# Mutations in a minibinder against a bacterial nucleoside diphosphate kinase regulator

The starting design was a helical minibinder of 74 residues, modelled against a bacterial nucleoside diphosphate kinase regulator. All structures and binding outcomes described here were computed, and none was measured.

Target sequence: MKKDIDAKKIYITEDDMNRLEEVLAIAARNAKRDFKHLEGLTKELMKAEIVDSTEIPSNVITMNSRVLLNDLEQNVTKEYVVAYPGDANIEQNRVSVLSPLGTAMIGCRVGHILKVKTPTGERRLKVQKILYQPEKAGDYHL

Starting binder sequence: MISIEELREILEEVFEQASNPDEIIAAMKEKIKDRRMYRLFAVLFEIYLAEVGGEEFSPDGFAEFVARVLRSRQ

Folding the sequences together gives this model.
């Protein structure tokens, strides 16, 4: 029947948290509109559980993870990479962590249903699988 | 995480001692012990400043902004 959504806690590695704080500060200083995405990410980071990069569970989306998402309305599956803004590229499905989708993805676990608000409604995307997690691969310097 | 009431008390001291955004952020660093919380509140302050658009900012205005953000749902 219904999926347990009590897994609202997100997990962020210490390294990712440090860099995300810097990225957020820069974005906030340069923001001219659409502040709600920045507010939302900041709020989620305030509530996140911080985990050492060597101990982060392999089923958690971390920065630079490659993730398979299933759009539950369209029943379409796509790969995305959660990227820092300077590495974002929509043609390569590299979504900025500051975008609505990237913000919804970071720190979530496989099986979680992401809710992303768009001008035309709400999309529900299931985290189906993590294809590449830097920490699991030993890539701690990305 | 500190409560909104604790934040209001801190901001009252900060705004008594500082008059521009950079001084306020620096004073918050001295008053907010948790480094992660300090950095995230500083981010929220930058967003708040952008929202008021160069209008006069205040400790009550910022505290109210923070309370709204923390109450909002994703």
């Amino acid at each position: 029947m219904k999926k347990d959504i009590d897994a609202k806690k997100i997990y962020i590695t210490e390294d990712d948290m440090n860099r995300l704080e810097e990225v957020l500060a820069i974005a906030a200083r340069n923001a001219k509109r659409d502040f709600k995405h920045l507010e939302g990410l900041t709020k989620e980071l305030m509530k996140a559980e911080i985990v050492d990069s060597t101990e982060i569970p392999s089923n958690v989306i971390t920065m630079n993870s490659r993730v398979l998402l299933n759009d539950l309305e369209q029943n379409v599956t796509k790969e995305y990479v959660v990227a820092y803004p300077g590495d974002a590229n929509i043609e390569q499905n590299r979504v900025s962590v500051l975008s609505p989708l990237g913000t919804a993805m970071i720190g979530c676990r496989v099986g979680h249903i992401l809710k992303v608000k768009t001008p035309t409604g709400e999309r529900r995307l299931k985290v189906q699988k993590i294809l590449y997690q830097p920490e699991k691969a030993g890539d701690y310097h990305l | 995480m500190i409560s909104i009431e604790e934040l209001r008390e801190i901001l009252e001291e900060v705004f008594e001692q500082a008059s521009n955004p950079d001084e306020i952020i620096a004073a918050m660093k001295e008053k907010i012990k948790d480094r992660r919380m300090y950095r995230l509140f500083a981010v929220l302050f930058e967003i708040y400043l952008a929202e008021v658009g160069g209008e006069e900012f205040s400790p009550d205005g910022f505290a109210e902004f923070v309370a709204r953000v923390l109450r909002s749902r994703q």

The binder's third helix lay across a mostly helical face of the target. Its Leu40, Val43, Leu44 and Ile47 covered a patch that included target Leu24, Phe35, Leu38, Thr42, Leu45 and Met46. Binder Arg39 and Glu46 formed salt bridges with target Glu21 and Arg29, respectively, and the fourth helix rested against target Glu39 and Lys43. Each candidate was built from, and compared with, the best design at that point, called the template.

## Arg73Asn

Binder Arg73, in the C-terminal tail, only grazed target Lys43. The verdict on Arg73Asn was unchanged predicted binding, and the template stayed. Asparagine made the same marginal contact, suggesting that little depended on this side chain.

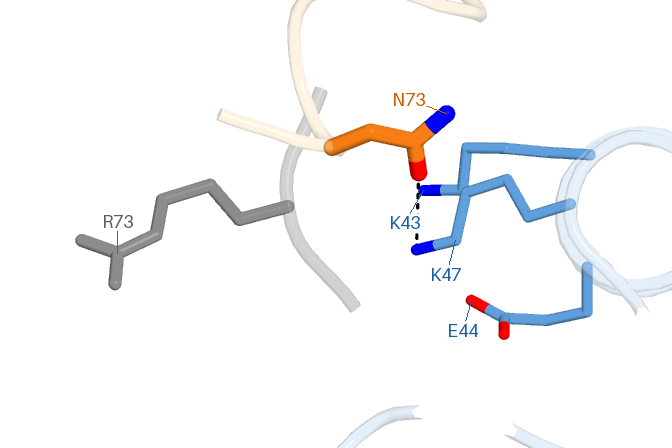
Arg73Asn near target Lys43, Glu44 and Lys47, with the old side chain in gray (overlaid on the new pose), the new one in orange and target residues in blue. Throughout, dashed lines are the polar contacts of just the one model drawn; only those that persist from model to model count as bonds in the text.

## Ile47Leu

Binder Ile47, on the third helix, lay against target Phe35, Leu38 and Glu39. Swapped into the template, Ile47Leu greatly boosted predicted binding and was carried forward. Leucine kept those contacts and also reached target Ala28. Branching farther from the backbone, it probably fitted this largely nonpolar hollow better, and it is also more comfortable in a helix.

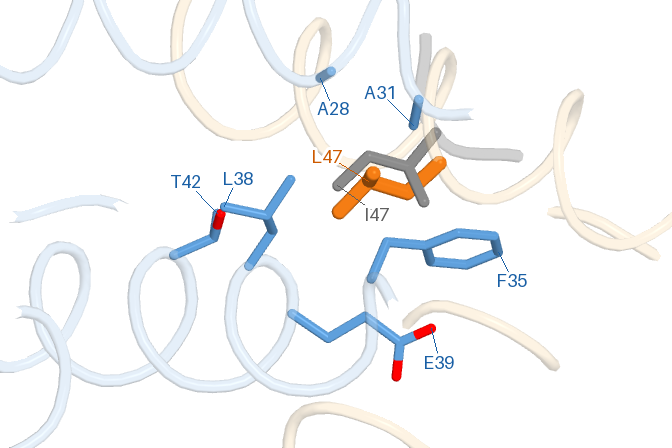
Ile47Leu among target Ala28, Phe35, Leu38 and Glu39.

## Val43Met and Glu46Arg

On the third helix, binder Val43 contacted target Leu24, Ala25 and Thr42, while binder Glu46 met target Ala28 and formed a salt bridge with target Arg29. With Val43Met and Glu46Arg, the binder was predicted to grip far worse, and the pair was discarded. The complex could not be modelled reliably. Crowding by methionine and repulsion between the arginines were both plausible, but could not be told apart.

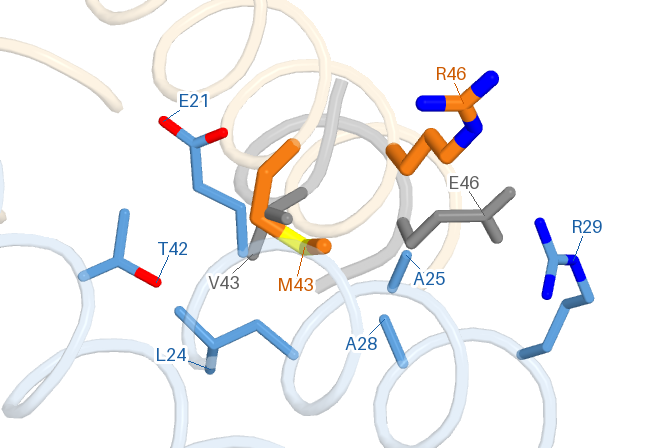
Val43Met and Glu46Arg with target Leu24, Ala25, Ala28, Arg29 and Thr42.

## Phe65Lys

Binder Phe65, on the fourth helix, leaned on target Glu39. In this binder, Phe65Lys reduced predicted binding and was dropped. Lysine formed a salt bridge with that glutamate, but binder Leu47 lost target Phe35. An exposed ion pair may have been poor compensation for a ring that supported the nearby packing.

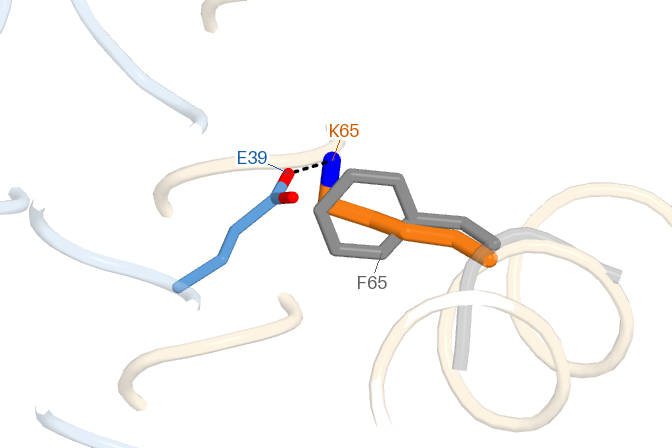
Phe65Lys beside target Glu39.

## Met37Lys

Binder Met37, early in the third helix, touched target Met46. The Met37Lys candidate was expected to bind less avidly than the template and was not kept. Lysine found no lasting partner on the target. The lost contact need not have been the cause, since the mutation also added positive charge beside binder Arg35, Arg36 and Arg39.

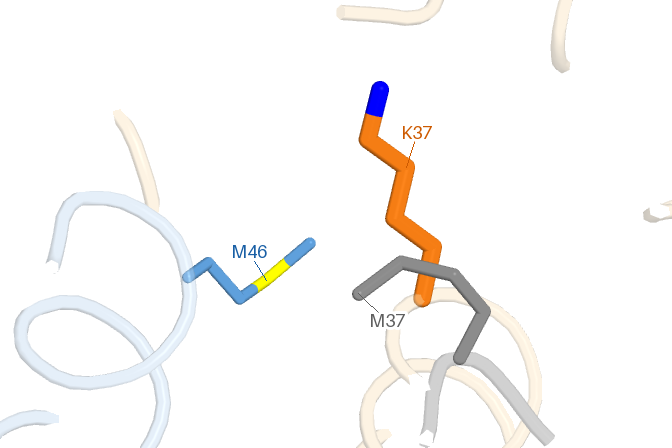
Met37Lys near target Met46.

## Arg36His

Binder Arg36, near the start of the third helix, rested on target Met17 and Ile50. For Arg36His, the computed verdict was improved binding, and this candidate became the template. Histidine retained those contacts and hydrogen-bonded to target Glu14 and Glu21, while binder Arg35 and Arg39 gained hydrogen bonds to target Asn18. The compact polar ring seemed well suited to a site where nonpolar and acidic side chains met.

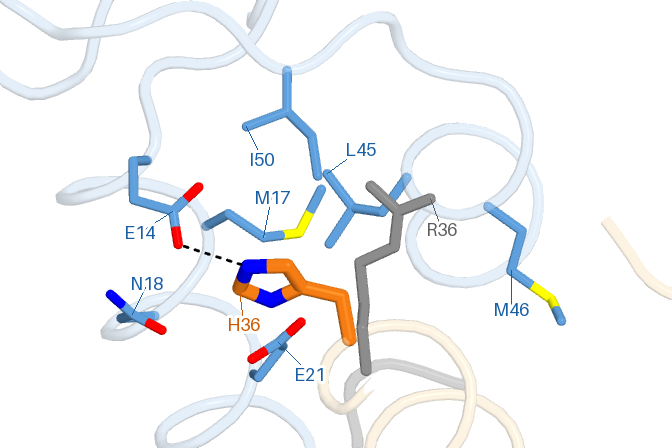
Arg36His among target Glu14, Met17, Asn18, Glu21 and Ile50.

## Leu40Tyr

Binder Leu40 sat centrally, against target Glu21, Thr42, Leu45 and Met46. Introduced into the template, Leu40Tyr severely impaired predicted binding and was rejected. Tyrosine reached target Met17 and hydrogen-bonded to the backbone of target Leu45, but lost target Thr42. The site probably favored the size and wholly nonpolar character of leucine.

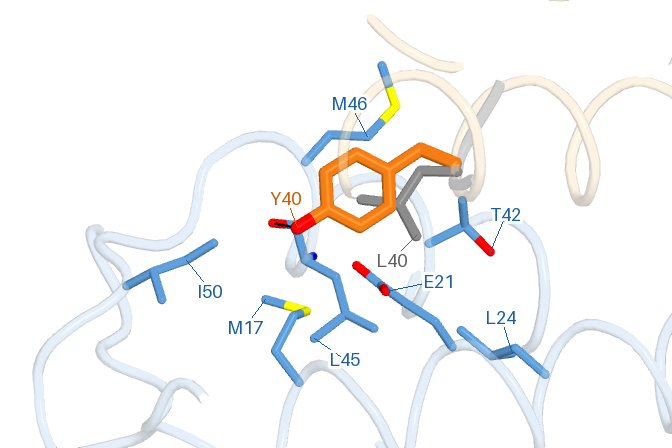
Leu40Tyr with target Met17, Glu21, Thr42, Leu45 and Met46.

## Leu44Arg

One helical turn along, binder Leu44 covered target Thr42 and Met46. With Leu44Arg, the modelled grip was much weaker, so leucine remained. Arginine kept those contacts and formed a salt bridge with target Glu39, but binder Phe41 lost target Met46 and binder Phe65 lost target Glu39. A long, charged side chain here likely disturbed more packing than its salt bridge repaid.

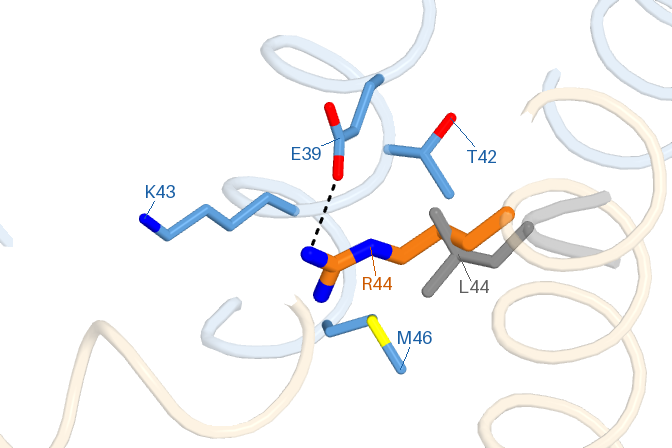
Leu44Arg with target Glu39, Thr42, Lys43 and Met46.

## Met37Glu

In the current template, binder Met37 only brushed target Met46. Met37Glu did not appreciably alter predicted binding and was not adopted. Glutamate made no persistent target contact, and binder Leu47 lost target Phe35. Its contrast with lysine hinted that charge mattered more here than the methionine contact, although the two were tested in different templates.

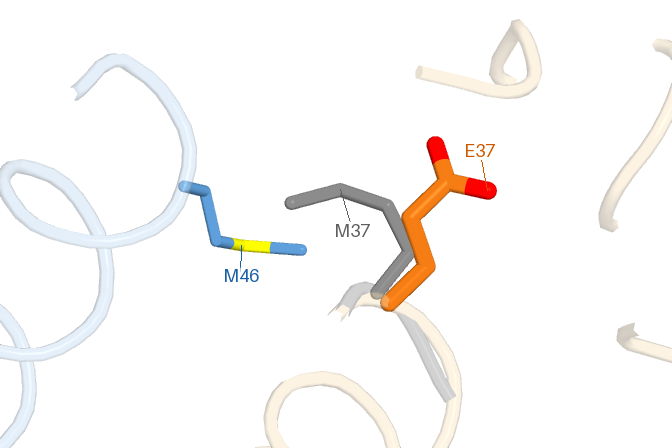
Met37Glu near target Met46.

## Ile2Leu

Binder Ile2, in the N-terminal loop, had no regular contact with the target. The Ile2Leu candidate was expected to bind about as avidly as the template, which was retained. Leucine also stayed clear of the interface, consistent with a neutral exchange.

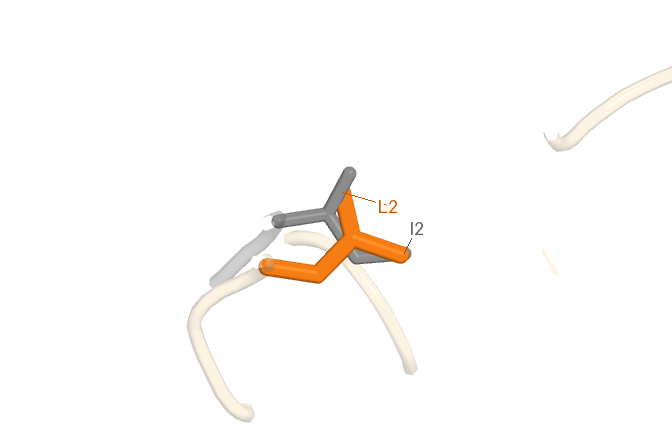
Ile2Leu, with no target residue near enough to be drawn.

## Val43Ile and Leu47Ile

Binder Val43 contacted target Leu24 and Ala25, and binder Leu47 contacted target Ala28, Phe35, Leu38 and Glu39. The verdict on Val43Ile with Leu47Ile was essentially unchanged predicted binding, and neither was kept. Binder Ile47 lost target Ala28, whereas binder Ile43 added target Glu21. Given the earlier advantage of leucine at position 47, the mutations may have offset each other, but Val43Ile was not tested alone.

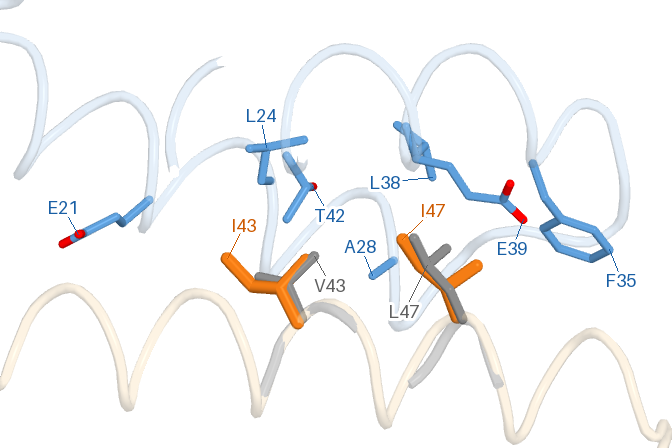
Val43Ile and Leu47Ile with target Glu21, Leu24, Ala28, Phe35, Leu38 and Glu39.

## Leu40Lys

Binder Leu40 occupied the site lined by target Glu21, Thr42, Leu45 and Met46. Placed in the template, Leu40Lys sharply weakened predicted binding and was discarded. The pose shifted, with lysine hydrogen-bonding to the backbone of target Met46 and Ala48, and binder His36 losing target Met17. As with tyrosine, new hydrogen bonds apparently could not replace a well-fitted aliphatic side chain.

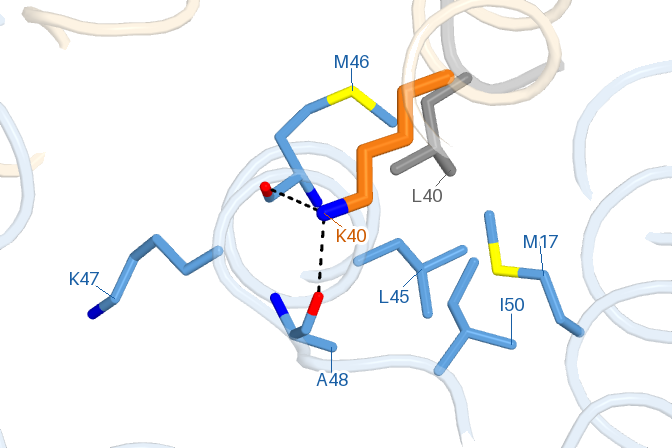
Leu40Lys with target Met17, Leu45, Met46, Ala48 and Ile50, the old binder overlaid on the new pose.

## Met1Asn

Binder Met1, at the N terminus, lay against target Met46. With Met1Asn, the predicted grip was about the same, and the template stood. Asparagine did not maintain the contact, which therefore appeared dispensable.

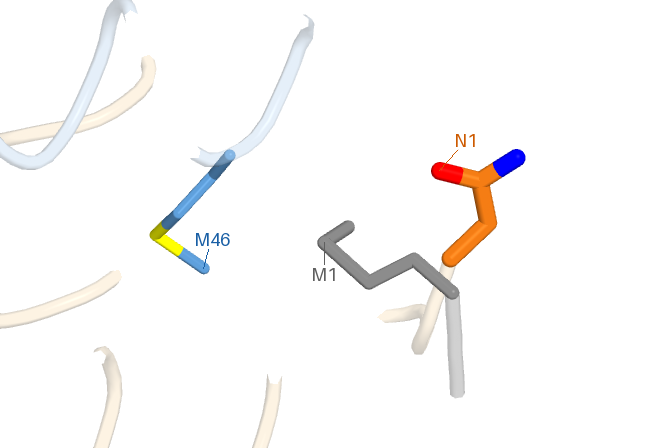
Met1Asn near target Met46.

## Met37Phe and Gln74Asn

Binder Met37 skimmed target Met46, and the terminal binder Gln74 made faint contact with target Glu44 and Lys117. Together, Met37Phe and Gln74Asn greatly reduced predicted binding and were dropped. Phenylalanine settled against target Met46, while asparagine stayed peripheral. Binder His36 lost target Met17 and its hydrogen bond to target Glu21, and binder Arg35 lost target Asn18. The bulky ring may have displaced this polar network, though neither mutation was isolated.

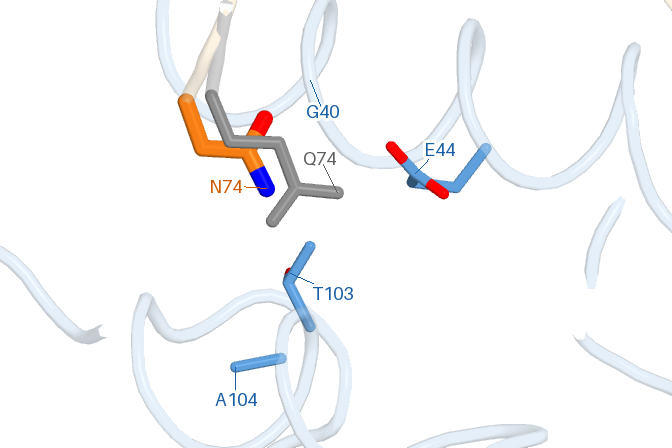
Gln74Asn near target Gly40, Glu44, Thr103 and Ala104.

## Phe41Tyr and Glu51Lys

On the third helix, binder Phe41 touched target Met46, and binder Glu51 lay near the like charge of target Glu39. The candidate with Phe41Tyr and Glu51Lys was expected to bind about as avidly as the template and did not replace it. Tyrosine preserved the methionine contact. Lysine removed the like-charge pairing but only grazed target Phe35, suggesting that the repulsion had cost little.

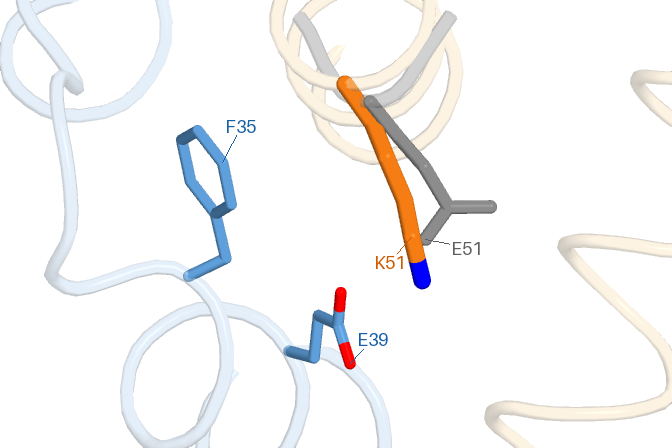
Glu51Lys near target Phe35 and Glu39.

## Phe41Tyr and Glu46Asn

Binder Phe41 contacted target Met46, while binder Glu46 lay against target Ala28 and Arg29, without a salt bridge in this template. The computed verdict on Phe41Tyr with Glu46Asn was improved binding, and both were carried forward. Tyrosine kept its contact, asparagine touched only target Ala28, and binder Ala50 gained target Ala31, although binder Val43 lost target Ala25. A shorter, neutral residue at position 46 may have let the helix sit closer. The preceding candidate hinted that tyrosine contributed little, but neither mutation was tested alone.

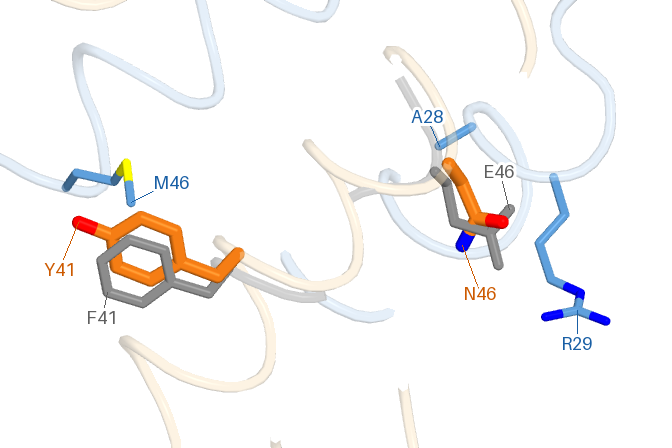
Phe41Tyr and Glu46Asn with target Ala28, Arg29 and Met46.

## Leu70Asp

Binder Leu70, at the end of the fourth helix, hydrogen-bonded through its backbone to target Lys43. Swapped into the template, Leu70Asp left predicted binding much as it was and was not retained. Aspartate made the same bond, which presumably did not depend on the side chain.

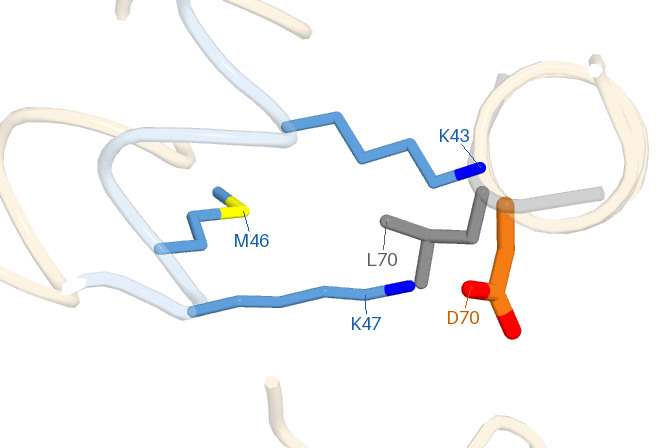
Leu70Asp near target Lys43, Met46 and Lys47.

## Tyr41Met

Binder Tyr41 rested on target Met46. With Tyr41Met, the binder was predicted to grip about equally well, and tyrosine stayed. The new methionine made only slight contact, while binder Leu70 moved against target Met46 and may have compensated.

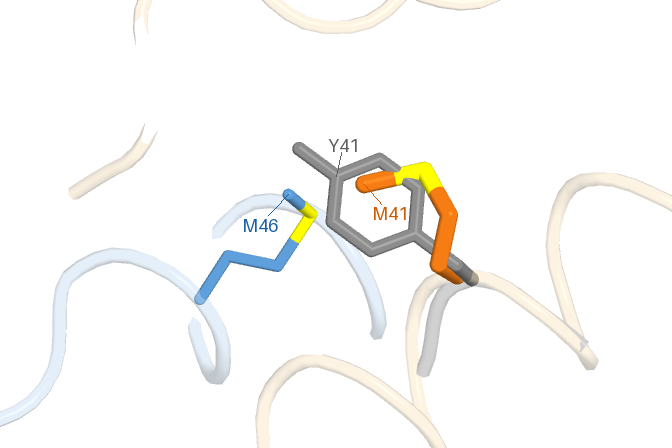
Tyr41Met beside target Met46.

## Asp22Gln and Glu51Thr

Binder Asp22, on the second helix, no longer had a consistent target partner, and binder Glu51 remained near target Glu39. In this binder, Asp22Gln with Glu51Thr did not noticeably alter predicted binding, and the template was kept. Glutamine stayed off the target, and threonine just reached target Phe35. Relieving the like-charge pairing again brought no evident benefit.

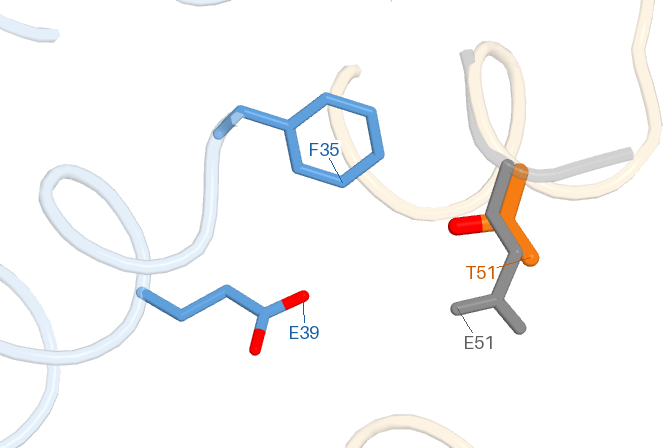
Glu51Thr near target Phe35 and Glu39.

## The final design

The best design carried Arg36His, Phe41Tyr, Glu46Asn and Ile47Leu. It was predicted to bind far better than the starting design, and its interface was modelled with confidence.

Final binder sequence: MISIEELREILEEVFEQASNPDEIIAAMKEKIKDRHMYRLYAVLFNLYLAEVGGEEFSPDGFAEFVARVLRSRQ

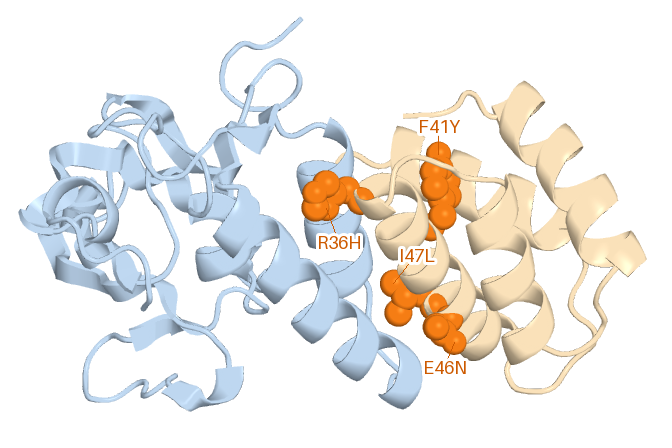
The final complex, with the target in pale blue, the binder in pale orange and the side chains that differ from the start as orange spheres.

## What the target wants from a binder

The predictions favored an aliphatic stripe along the binder's third helix: Leu40 and Leu44 over target Thr42 and Met46, valine or possibly isoleucine at position 43 against target Leu24, and Leu47 between target Ala28, Phe35 and Leu38. At one end, they favored binder His36 bonded to target Glu14 and Glu21, with binder Arg35 and Arg39 nearby. They also favored phenylalanine over lysine at binder position 65 and, at least alongside Tyr41, a small neutral asparagine at binder position 46.

Binder positions 1, 2, 22, 41, 51, 70 and 73 appeared tolerant of the mutations tried. The predictions disfavored lysine at binder position 37, and the pairs Val43Met with Glu46Arg and Met37Phe with Gln74Asn. Above all, they disfavored trading nonpolar packing at binder positions 40, 44 or 65 for charged or polar groups, even when a new salt bridge or hydrogen bond formed.